Substitutions in a nanobody modelled against a molybdopterin synthase sulfur carrier subunit

Target, the molybdopterin synthase sulfur carrier subunit of a Planctomycetaceae bacterium: MTVTSTPQISVSVRLFAAARERAGAEVVTVQVPVNSRIADLRIVIGETVPSLKPLAAHLLFAIGTEYATDDAPLPASGEVVAFPPVSGG

Starting nanobody (numbered sequentially, not by an antibody scheme): QVQLVESGGGLVQAGGSLRLACIASGRTSSIDTMAWFRQAPGKEREFVAAIVLSDGTTYYGESVKGRFTISRDNAKNTVYLQMNRLKPEDTAVYFCAAGREPDYPVFVKRLYAFWGQGTQVTVSS

Predicted starting complex, target first:
């Protein structure tokens, strides 16, 4: 019998700036366990999209138009935004 | 090179409505996105709404979604913010902002190169 893991949800991550460039896509979809938080998504992004791994620790996340901290639960919509910090200027 | 002038602020009772306008002048061909931010005393500027001038795509902060509507009149280089069902917590100085289409989300204020002087909105209970 194949043992199923913890139930998973799909999260669509819209990427901007260097994150989009490194991923080669405007959106990436990743699978995370139910009840995951942004911190878990950060890890899974780096594992799922190797080109993003060096950037993953520095990504800022948002749900809708609100910044989300690592403690924030993932949205029911499964839609999240990620982008690197804006360089000085 | 771009000047933004807000108007339409004032005092209104809770539950009321106001319509803000922002007129852009100067090298307006260099801007692609216009937005409204607001700042209450002692707080940081908060994203309210944005519109992409080329296609009319709109974005709203969660606290105003469903109550505020941003719109544009490209012929007049003007953007409007219709504010309905106003609440005391909407009290703030409202700033118009403009920039080129940002390579970052529209709520990131550092990407807006041009800002107006602001217009006061006060909502009494």
């Amino acid at each position: 019998m194949t043992v199923t893991s913890t139930p998973q949800i799909s999260v669509s991550v819209r990427l901007f700036a260097a994150a989009r460039e490194r991923a080669g896509a405007e959106v990436v979809t990743v699978q995370v366990p139910v009840n995951s938080r942004i911190a878990d998504l950060r890890i899974v992004i780096g594992e799922t999209v190797p080109s993003l791994k060096p950037l993953a620790a520095h990504l800022l996340f948002a749900i809708g138009t609100e910044y989300a901290t690592d403690d924030a639960p993932l949205p029911a919509s499964g839609e999240v935004v990620a982008f690197p910090p804006v360089s000085g200027g | 090179q771009v000047q933004l002038v807000e108007s339409g602020g004032g005092l209104v009772q809770a539950g009321g409505s106001l319509r803000l306008a922002c007129i852009a002048s100067g090298r307006t061909s260099s801007i692609d996105t216009m937005a409204w931010f607001r700042q209450a005393p002692g707080k940081e500027r908060e994203f309210v709404a944005a519109i992409v001038l080329s296609d009319g795509t709109t974005y709203y902060g969660e606290s105003v979604k469903g109550r505020f509507t941003i719109s544009r009149d490209n012929a007049k280089n003007t953007v409007y913010l219709q504010m309905n069902r106003l609440k005391p917590e909407d009290t703030a100085v409202y700033f118009c902002a403009a920039g080129r289409e940002p390579d970052y989300p529209v709520f990131v204020k550092r990407l807006y190169a041009f800002w107006g002087q602001g217009t006061q909105v006060t909502v009494s209970s």

All structures and effects described here were computed, and no binding was measured.

The first variant, Y104→F/F107→V in CDR3, was predicted to bind far less well than the starting design, which remained the current lead. Binder Y104 had lain against target A17, F83, P84 and V86, and binder F107 against target A62, T65, Y67 and F83. The variant could not be placed reliably on the target. Loss of the tyrosine hydroxyl, the shorter reach of valine, or both may have been responsible.

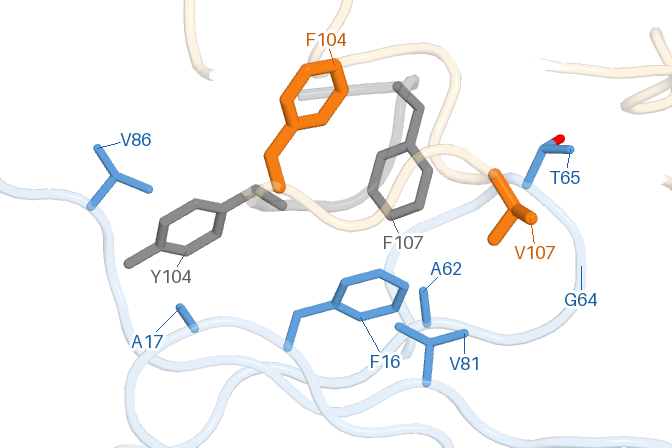
Y104→F/F107→V near target F16, A17, A62, T65 and V86, with old side chains in gray, new ones in orange and target residues in blue. In every panel, a dashed line is a polar contact in that particular model; a bond that most other predictions lack is treated as absent in the text.

The effect of P102→L/F107→M, both in CDR3, was to strengthen predicted binding, and this variant became the current lead. Neither residue at binder position 102 engaged the target consistently. M107 kept the contacts with target T65, Y67 and F83 but lost A62. Elsewhere, binder Y59 in CDR2 came against target T65, and binder D103 gained a hydrogen bond to the backbone of target A17. Flexible methionine may have let the interface settle, although a change in loop shape from removing the proline could equally have contributed.

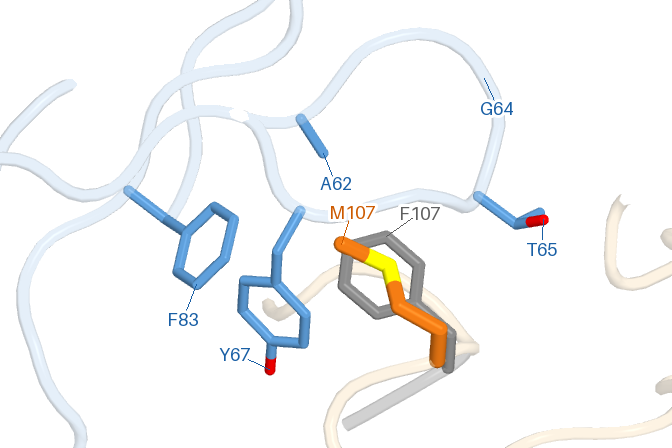
F107→M beside target A62, G64, T65, Y67 and F83.

Introduced into CDR3, K109→R/R110→E improved the computed affinity, and both substitutions were carried forward. Binder position 109 made no lasting contact before or after, and E110 rested against target V86 as the arginine had. The charge reversal may have altered the loop's electrostatics, but the contacts did not explain the gain.

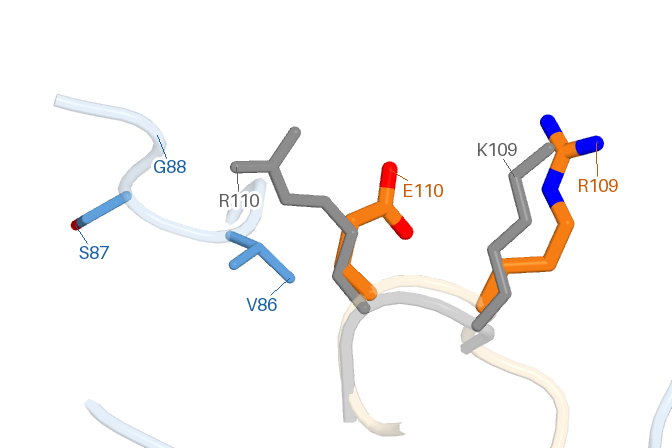
K109→R/R110→E near target V86, S87 and G88.

With V52→I/G99→S, the binder was predicted to roughly match the current lead, which was kept. Neither binder position, in CDR2 and CDR3 respectively, engaged the target in either design, consistent with room for small additions there.

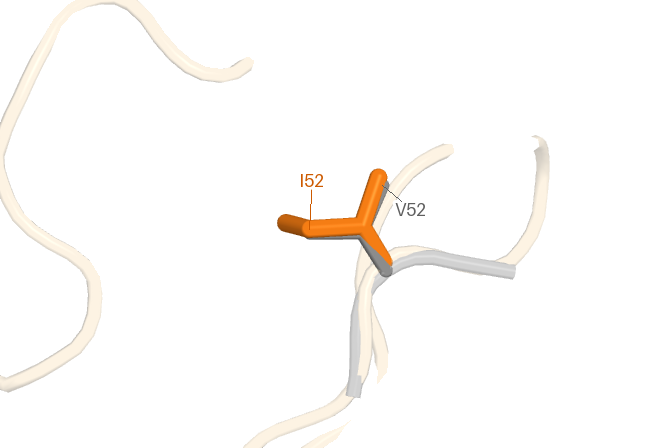
V52→I, with no target residue near enough to be shown.

What D32→Y/D103→Y did to modelled binding was to weaken it sharply, and the pair was discarded. Binder D32, in CDR1, had no regular partner on the target. Binder D103, in CDR3, had touched target F16 and A17, hydrogen-bonded to the A17 backbone and formed a salt bridge with R20 in a target helix. No dependable pose emerged for the variant. A bulky ring at 103 may have disturbed the close backbone approach, though an effect of Y32 could not be excluded.

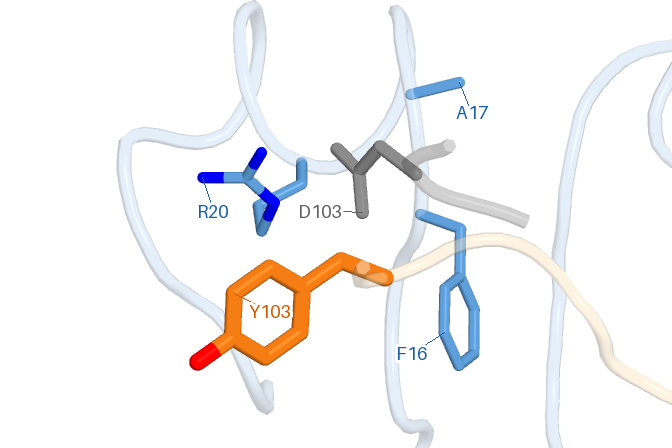
D103→Y near target F16, A17 and R20, with the variant superposed on the earlier design's pose.

On its own, R100→A left the expected affinity about the same and was not adopted. This CDR3 position made no persistent target contact with either side chain, suggesting that the arginine's length and charge added little.

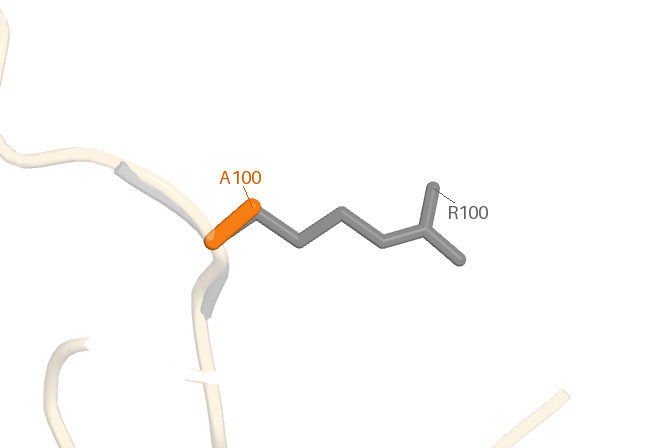
R100→A, with no target residue within drawing range.

The P105→Q/V108→E variant was predicted to fall far behind the current lead and was dropped. In the binder's CDR3, P105 had sat against target F16, V81 and F83, and V108 against F83. The variant's placement was uncertain. An amide and a carboxylate are costly to bury against such a nonpolar surface, and glutamine also lacks proline's restraint on the backbone, so either substitution could have done the damage.

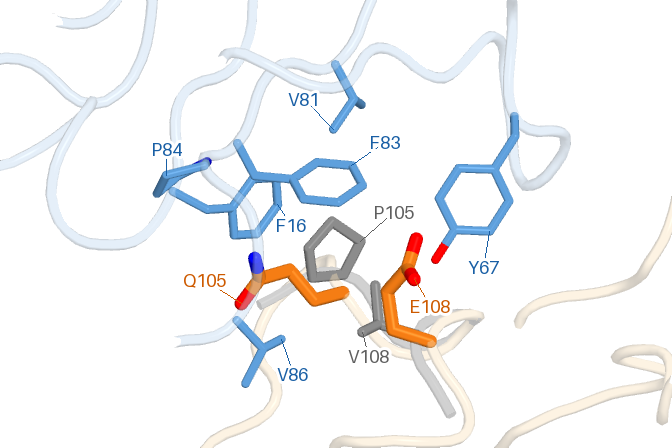
P105→Q/V108→E near target F16, Y67, V81 and F83, with the variant overlaid on the earlier design's pose.

The effect of G99→S alone was to leave predicted binding essentially as it was, and the current lead stood. As before, neither glycine nor serine at this binder position held a contact with the target.

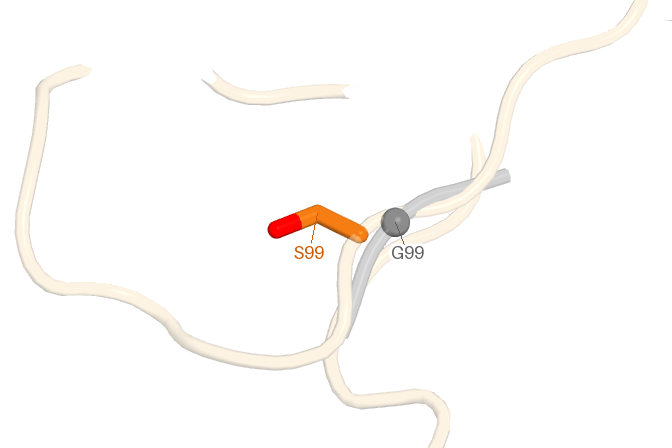
G99→S, with no target residue close enough to appear.

Introduced together, G99→S/L111→G raised the modelled affinity and gave a new current lead. Neither CDR3 position made a steady contact, but binder M107 now reached target A62. Because G99→S alone had been neutral in the same background, the gain probably came from removing the leucine, or from the combination. Less bulk at 111 may have allowed the loop to seat more closely.

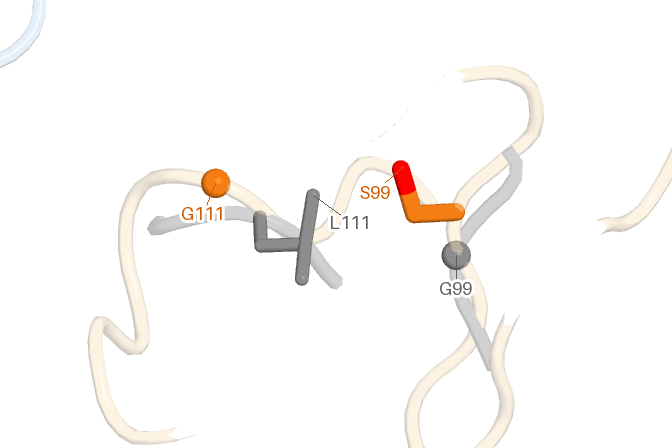
G99→S/L111→G, with no target residue near enough to be drawn.

With Y104→M/E110→Q, the binder was predicted to be far inferior to the current lead, and neither substitution was kept. Binder M104 retained only target F83 from the tyrosine's contacts, while Q110 moved from target V86 to Y67 and F83. The pose shifted, and binder F47, Y59 and Y60 all lost their hold on target T65. New contacts, of binder D103 with target F16 and A17 and of binder V108 with target A62, did not compensate. Methionine probably could not stand in for the broad ring, although Q110 may also have encouraged the shift.

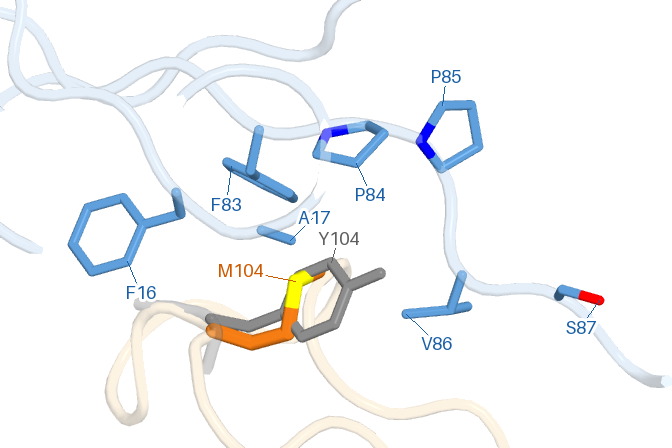
Y104→M beside target F16, A17, F83, P84 and V86.

What Y59→R/Y104→R did to computed binding was to weaken it severely, so the current lead was unchanged. Binder Y59 had leaned on target T65, and Y104 had covered target A17, F83, P84 and V86. The model found no trustworthy arrangement for the variant. A charged side chain seemed particularly ill suited to the nonpolar site around position 104, but the two arginines were not tested separately.

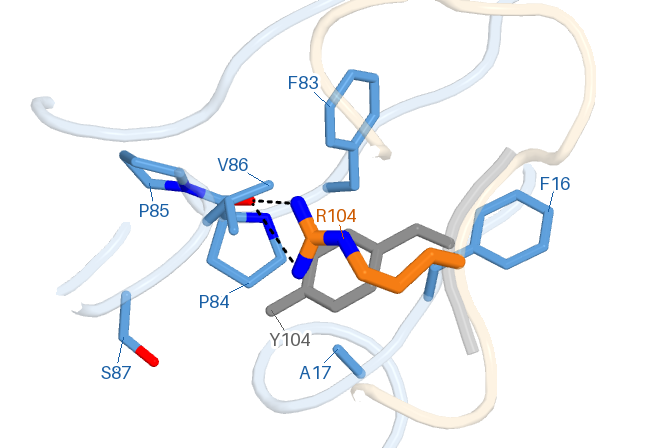
Y104→R beside target F16, A17, F83, P84 and V86.

Introduced into the binder, G111→A improved the predicted affinity and was carried forward. Glycine had made no consistent contact, whereas the alanine methyl group just grazed target V86. That light contact, or a slightly stiffer backbone without the bulk of the original leucine, could account for the gain.

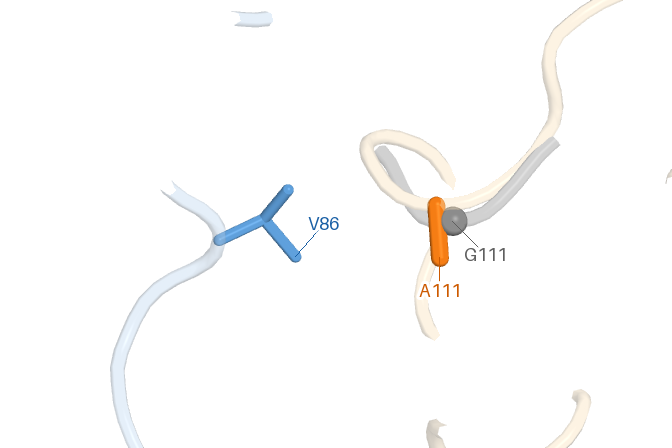
G111→A next to target V86.

The D103→R/Y104→R variant was predicted to be greatly outperformed by the current lead and was set aside. Binder D103 had paired its backbone with that of target A17 and its charge with target R20, while also lying near the like-charged target E21. No reliable pose was obtained. R103 might have been repelled by R20, but R104, already part of a much poorer variant, again put a charge where the tyrosine had met a nonpolar surface.

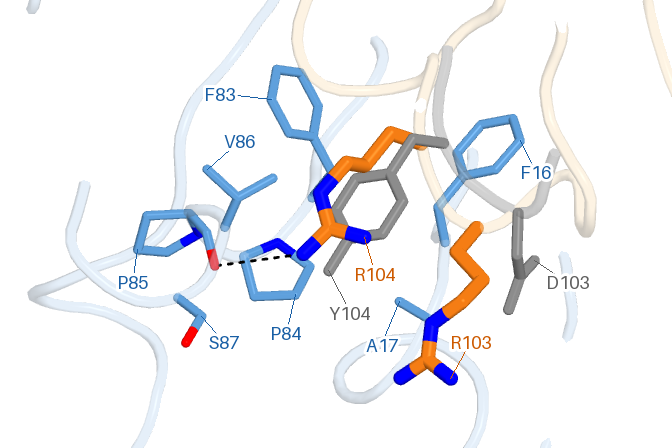
D103→R/Y104→R near target F16, A17, F83, P84 and V86.

The effect of P105→A/V106→A was a large loss of modelled binding, and the pair was not retained. Binder P105 had fitted against target F16, V81 and F83, while its CDR3 neighbor V106 had only brushed target T65. The variant had no well-defined position on the target. Alanine is nonpolar, so lost volume or lost loop rigidity was the likelier cause, with the proline the stronger suspect.

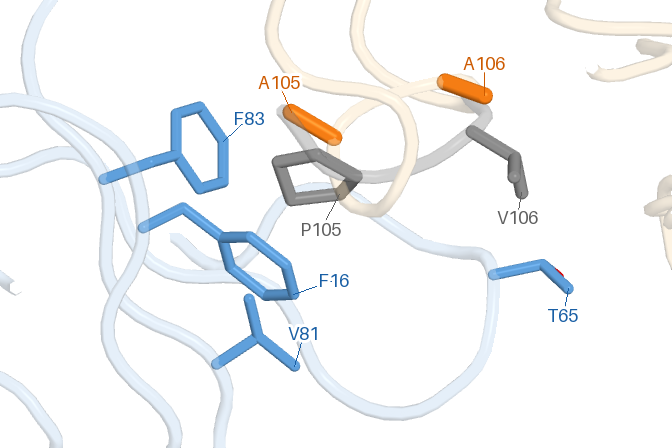
P105→A/V106→A near target F16, T65, V81 and F83.

Once in the binder, P105→Y/V108→I severely compromised the expected affinity, and the current lead was kept. Both original residues had touched target F83, and their larger replacements gave no convincing pose. Isoleucine adds only a methylene to valine, so crowding by the tyrosine or loss of the proline's backbone constraint seemed more plausible.

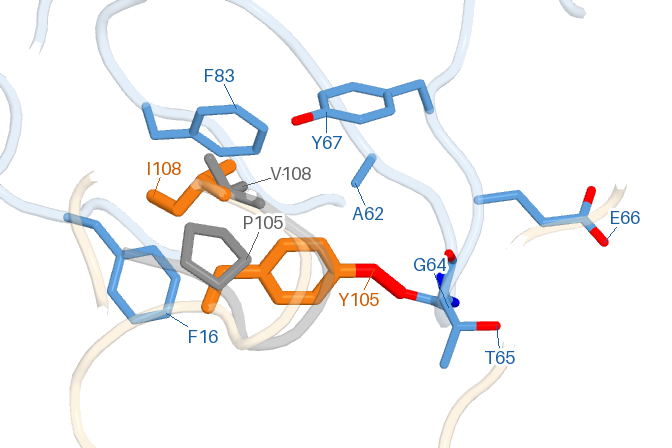
P105→Y/V108→I near target F16, A62, T65, Y67 and F83.

With E110→V/A111→I, the binder was predicted to bind far more weakly than the current lead, and the variant was dropped. Binder I111 pressed against target V86, and V110 met target F83 instead of V86. In the altered pose, binder E101 touched target V86 and hydrogen-bonded to S87. However, binder Y59 lost its contact with target T65, and the backbone hydrogen bonds from binder Y60 to target T65 and binder E62 to target E66 disappeared. Added bulk at 111 may have levered the nanobody off that loop, in keeping with the earlier gain on removing leucine, though V110 may have shared the blame.

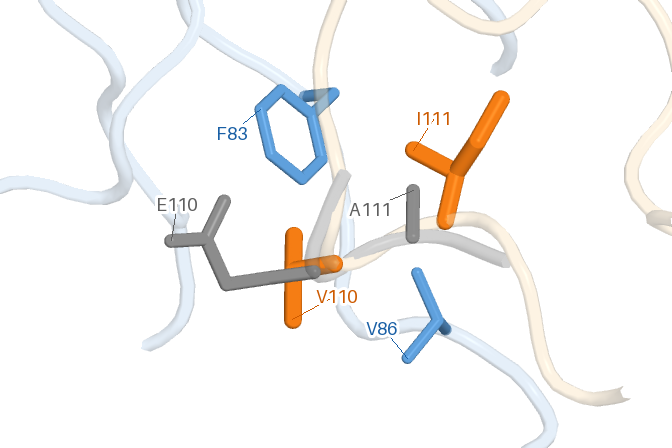
E110→V/A111→I near target F83 and V86, with the earlier binder superposed on the variant's pose.

What P105→F/M107→V did to predicted binding was to reduce it greatly, and neither substitution was adopted. Binder F105 kept the proline's contacts with target F16, V81 and F83 and added A62. Binder V107 held target T65 and Y67 but lost A62 and F83. Valine was probably too short to span this site, and the phenylalanine's wider reach may have come at the expense of loop shape.

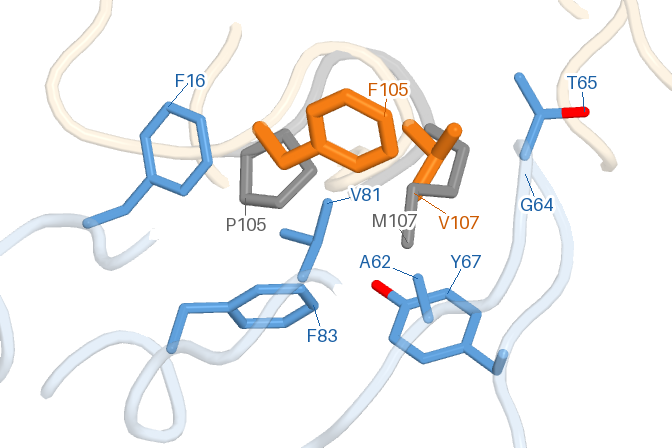
P105→F/M107→V among target F16, A62, T65, Y67, V81 and F83.

Introduced together, D103→S/Y104→A lowered the computed affinity by a wide margin, leaving the current lead in place. Binder S103 only skimmed target F16 and A17, without the backbone hydrogen bond or the salt bridge to target R20. Binder A104 made only glancing contact with target F16 and V86. Removing the ring probably left too little surface to hold this part of the loop down.

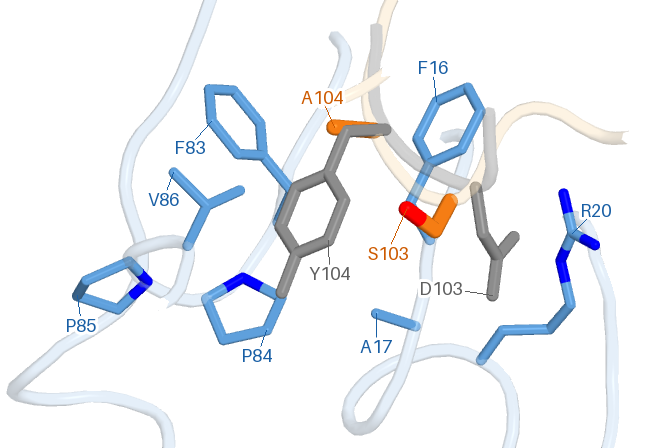
D103→S/Y104→A near target F16, A17, R20, F83, P84 and V86.

The Y59→N/D103→K variant was predicted to be about equal to the current lead and did not replace it. Binder N59 kept only slight contact with target T65. Binder K103 preserved the backbone hydrogen bond with target A17, while losing both the salt bridge to target R20 and the like-charge approach to target E21. These electrostatic changes may have offset each other. The result suggested that the aspartate was dispensable, and that the earlier losses involving position 103 owed more to side-chain shape or to the accompanying substitutions than to charge.

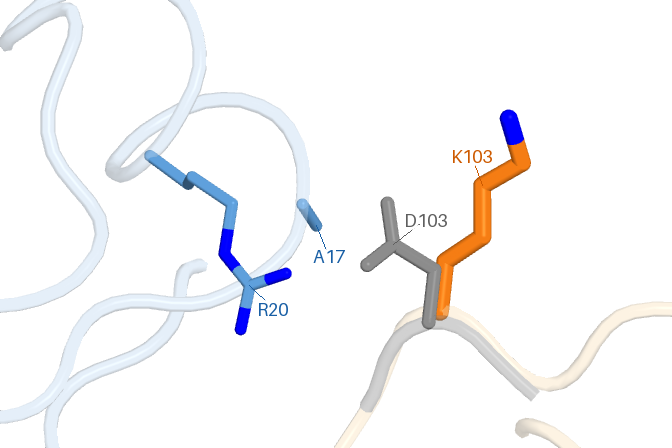
D103→K beside target A17 and R20.

The best design overall carried G99→S/P102→L/F107→M/K109→R/R110→E/L111→A. It was predicted to bind far better than the starting nanobody, with a confidently modelled interface.

Final sequence: QVQLVESGGGLVQAGGSLRLACIASGRTSSIDTMAWFRQAPGKEREFVAAIVLSDGTTYYGESVKGRFTISRDNAKNTVYLQMNRLKPEDTAVYFCAASRELDYPVMVREAYAFWGQGTQVTVSS

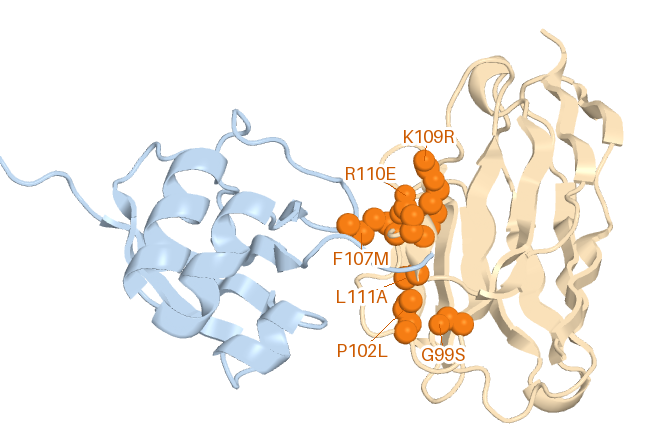
The whole final complex, with the target in pale blue, the binder in pale orange and side chains that differ from the start as orange spheres.

Overall, the predictions favored a CDR3 that covered the nonpolar surface around target F83 with closely fitted side chains. These were tyrosine at binder position 104, against target A17, F83, P84 and V86; proline at 105, against target F16, V81 and F83; a long nonpolar residue such as methionine at 107, spanning target A62, T65, Y67 and F83; and valine at 108. Every variant that replaced Y104, P105 or V108 fared far worse, although each carried a second substitution.

At the edges, the favored designs kept the backbone hydrogen bond from binder position 103 to target A17, which was compatible with aspartate or lysine. They also held the target's T65–E66 loop through binder F47, Y59, Y60 and E62, where a variant with asparagine at 59 was tolerated. Near target V86, the predictions favored glutamate at binder position 110 and a small residue, best of all alanine, at 111. They argued against polar or charged groups on the F83 surface, smaller side chains at 104, valine at 107, resizing the proline at 105, and bulk at 111.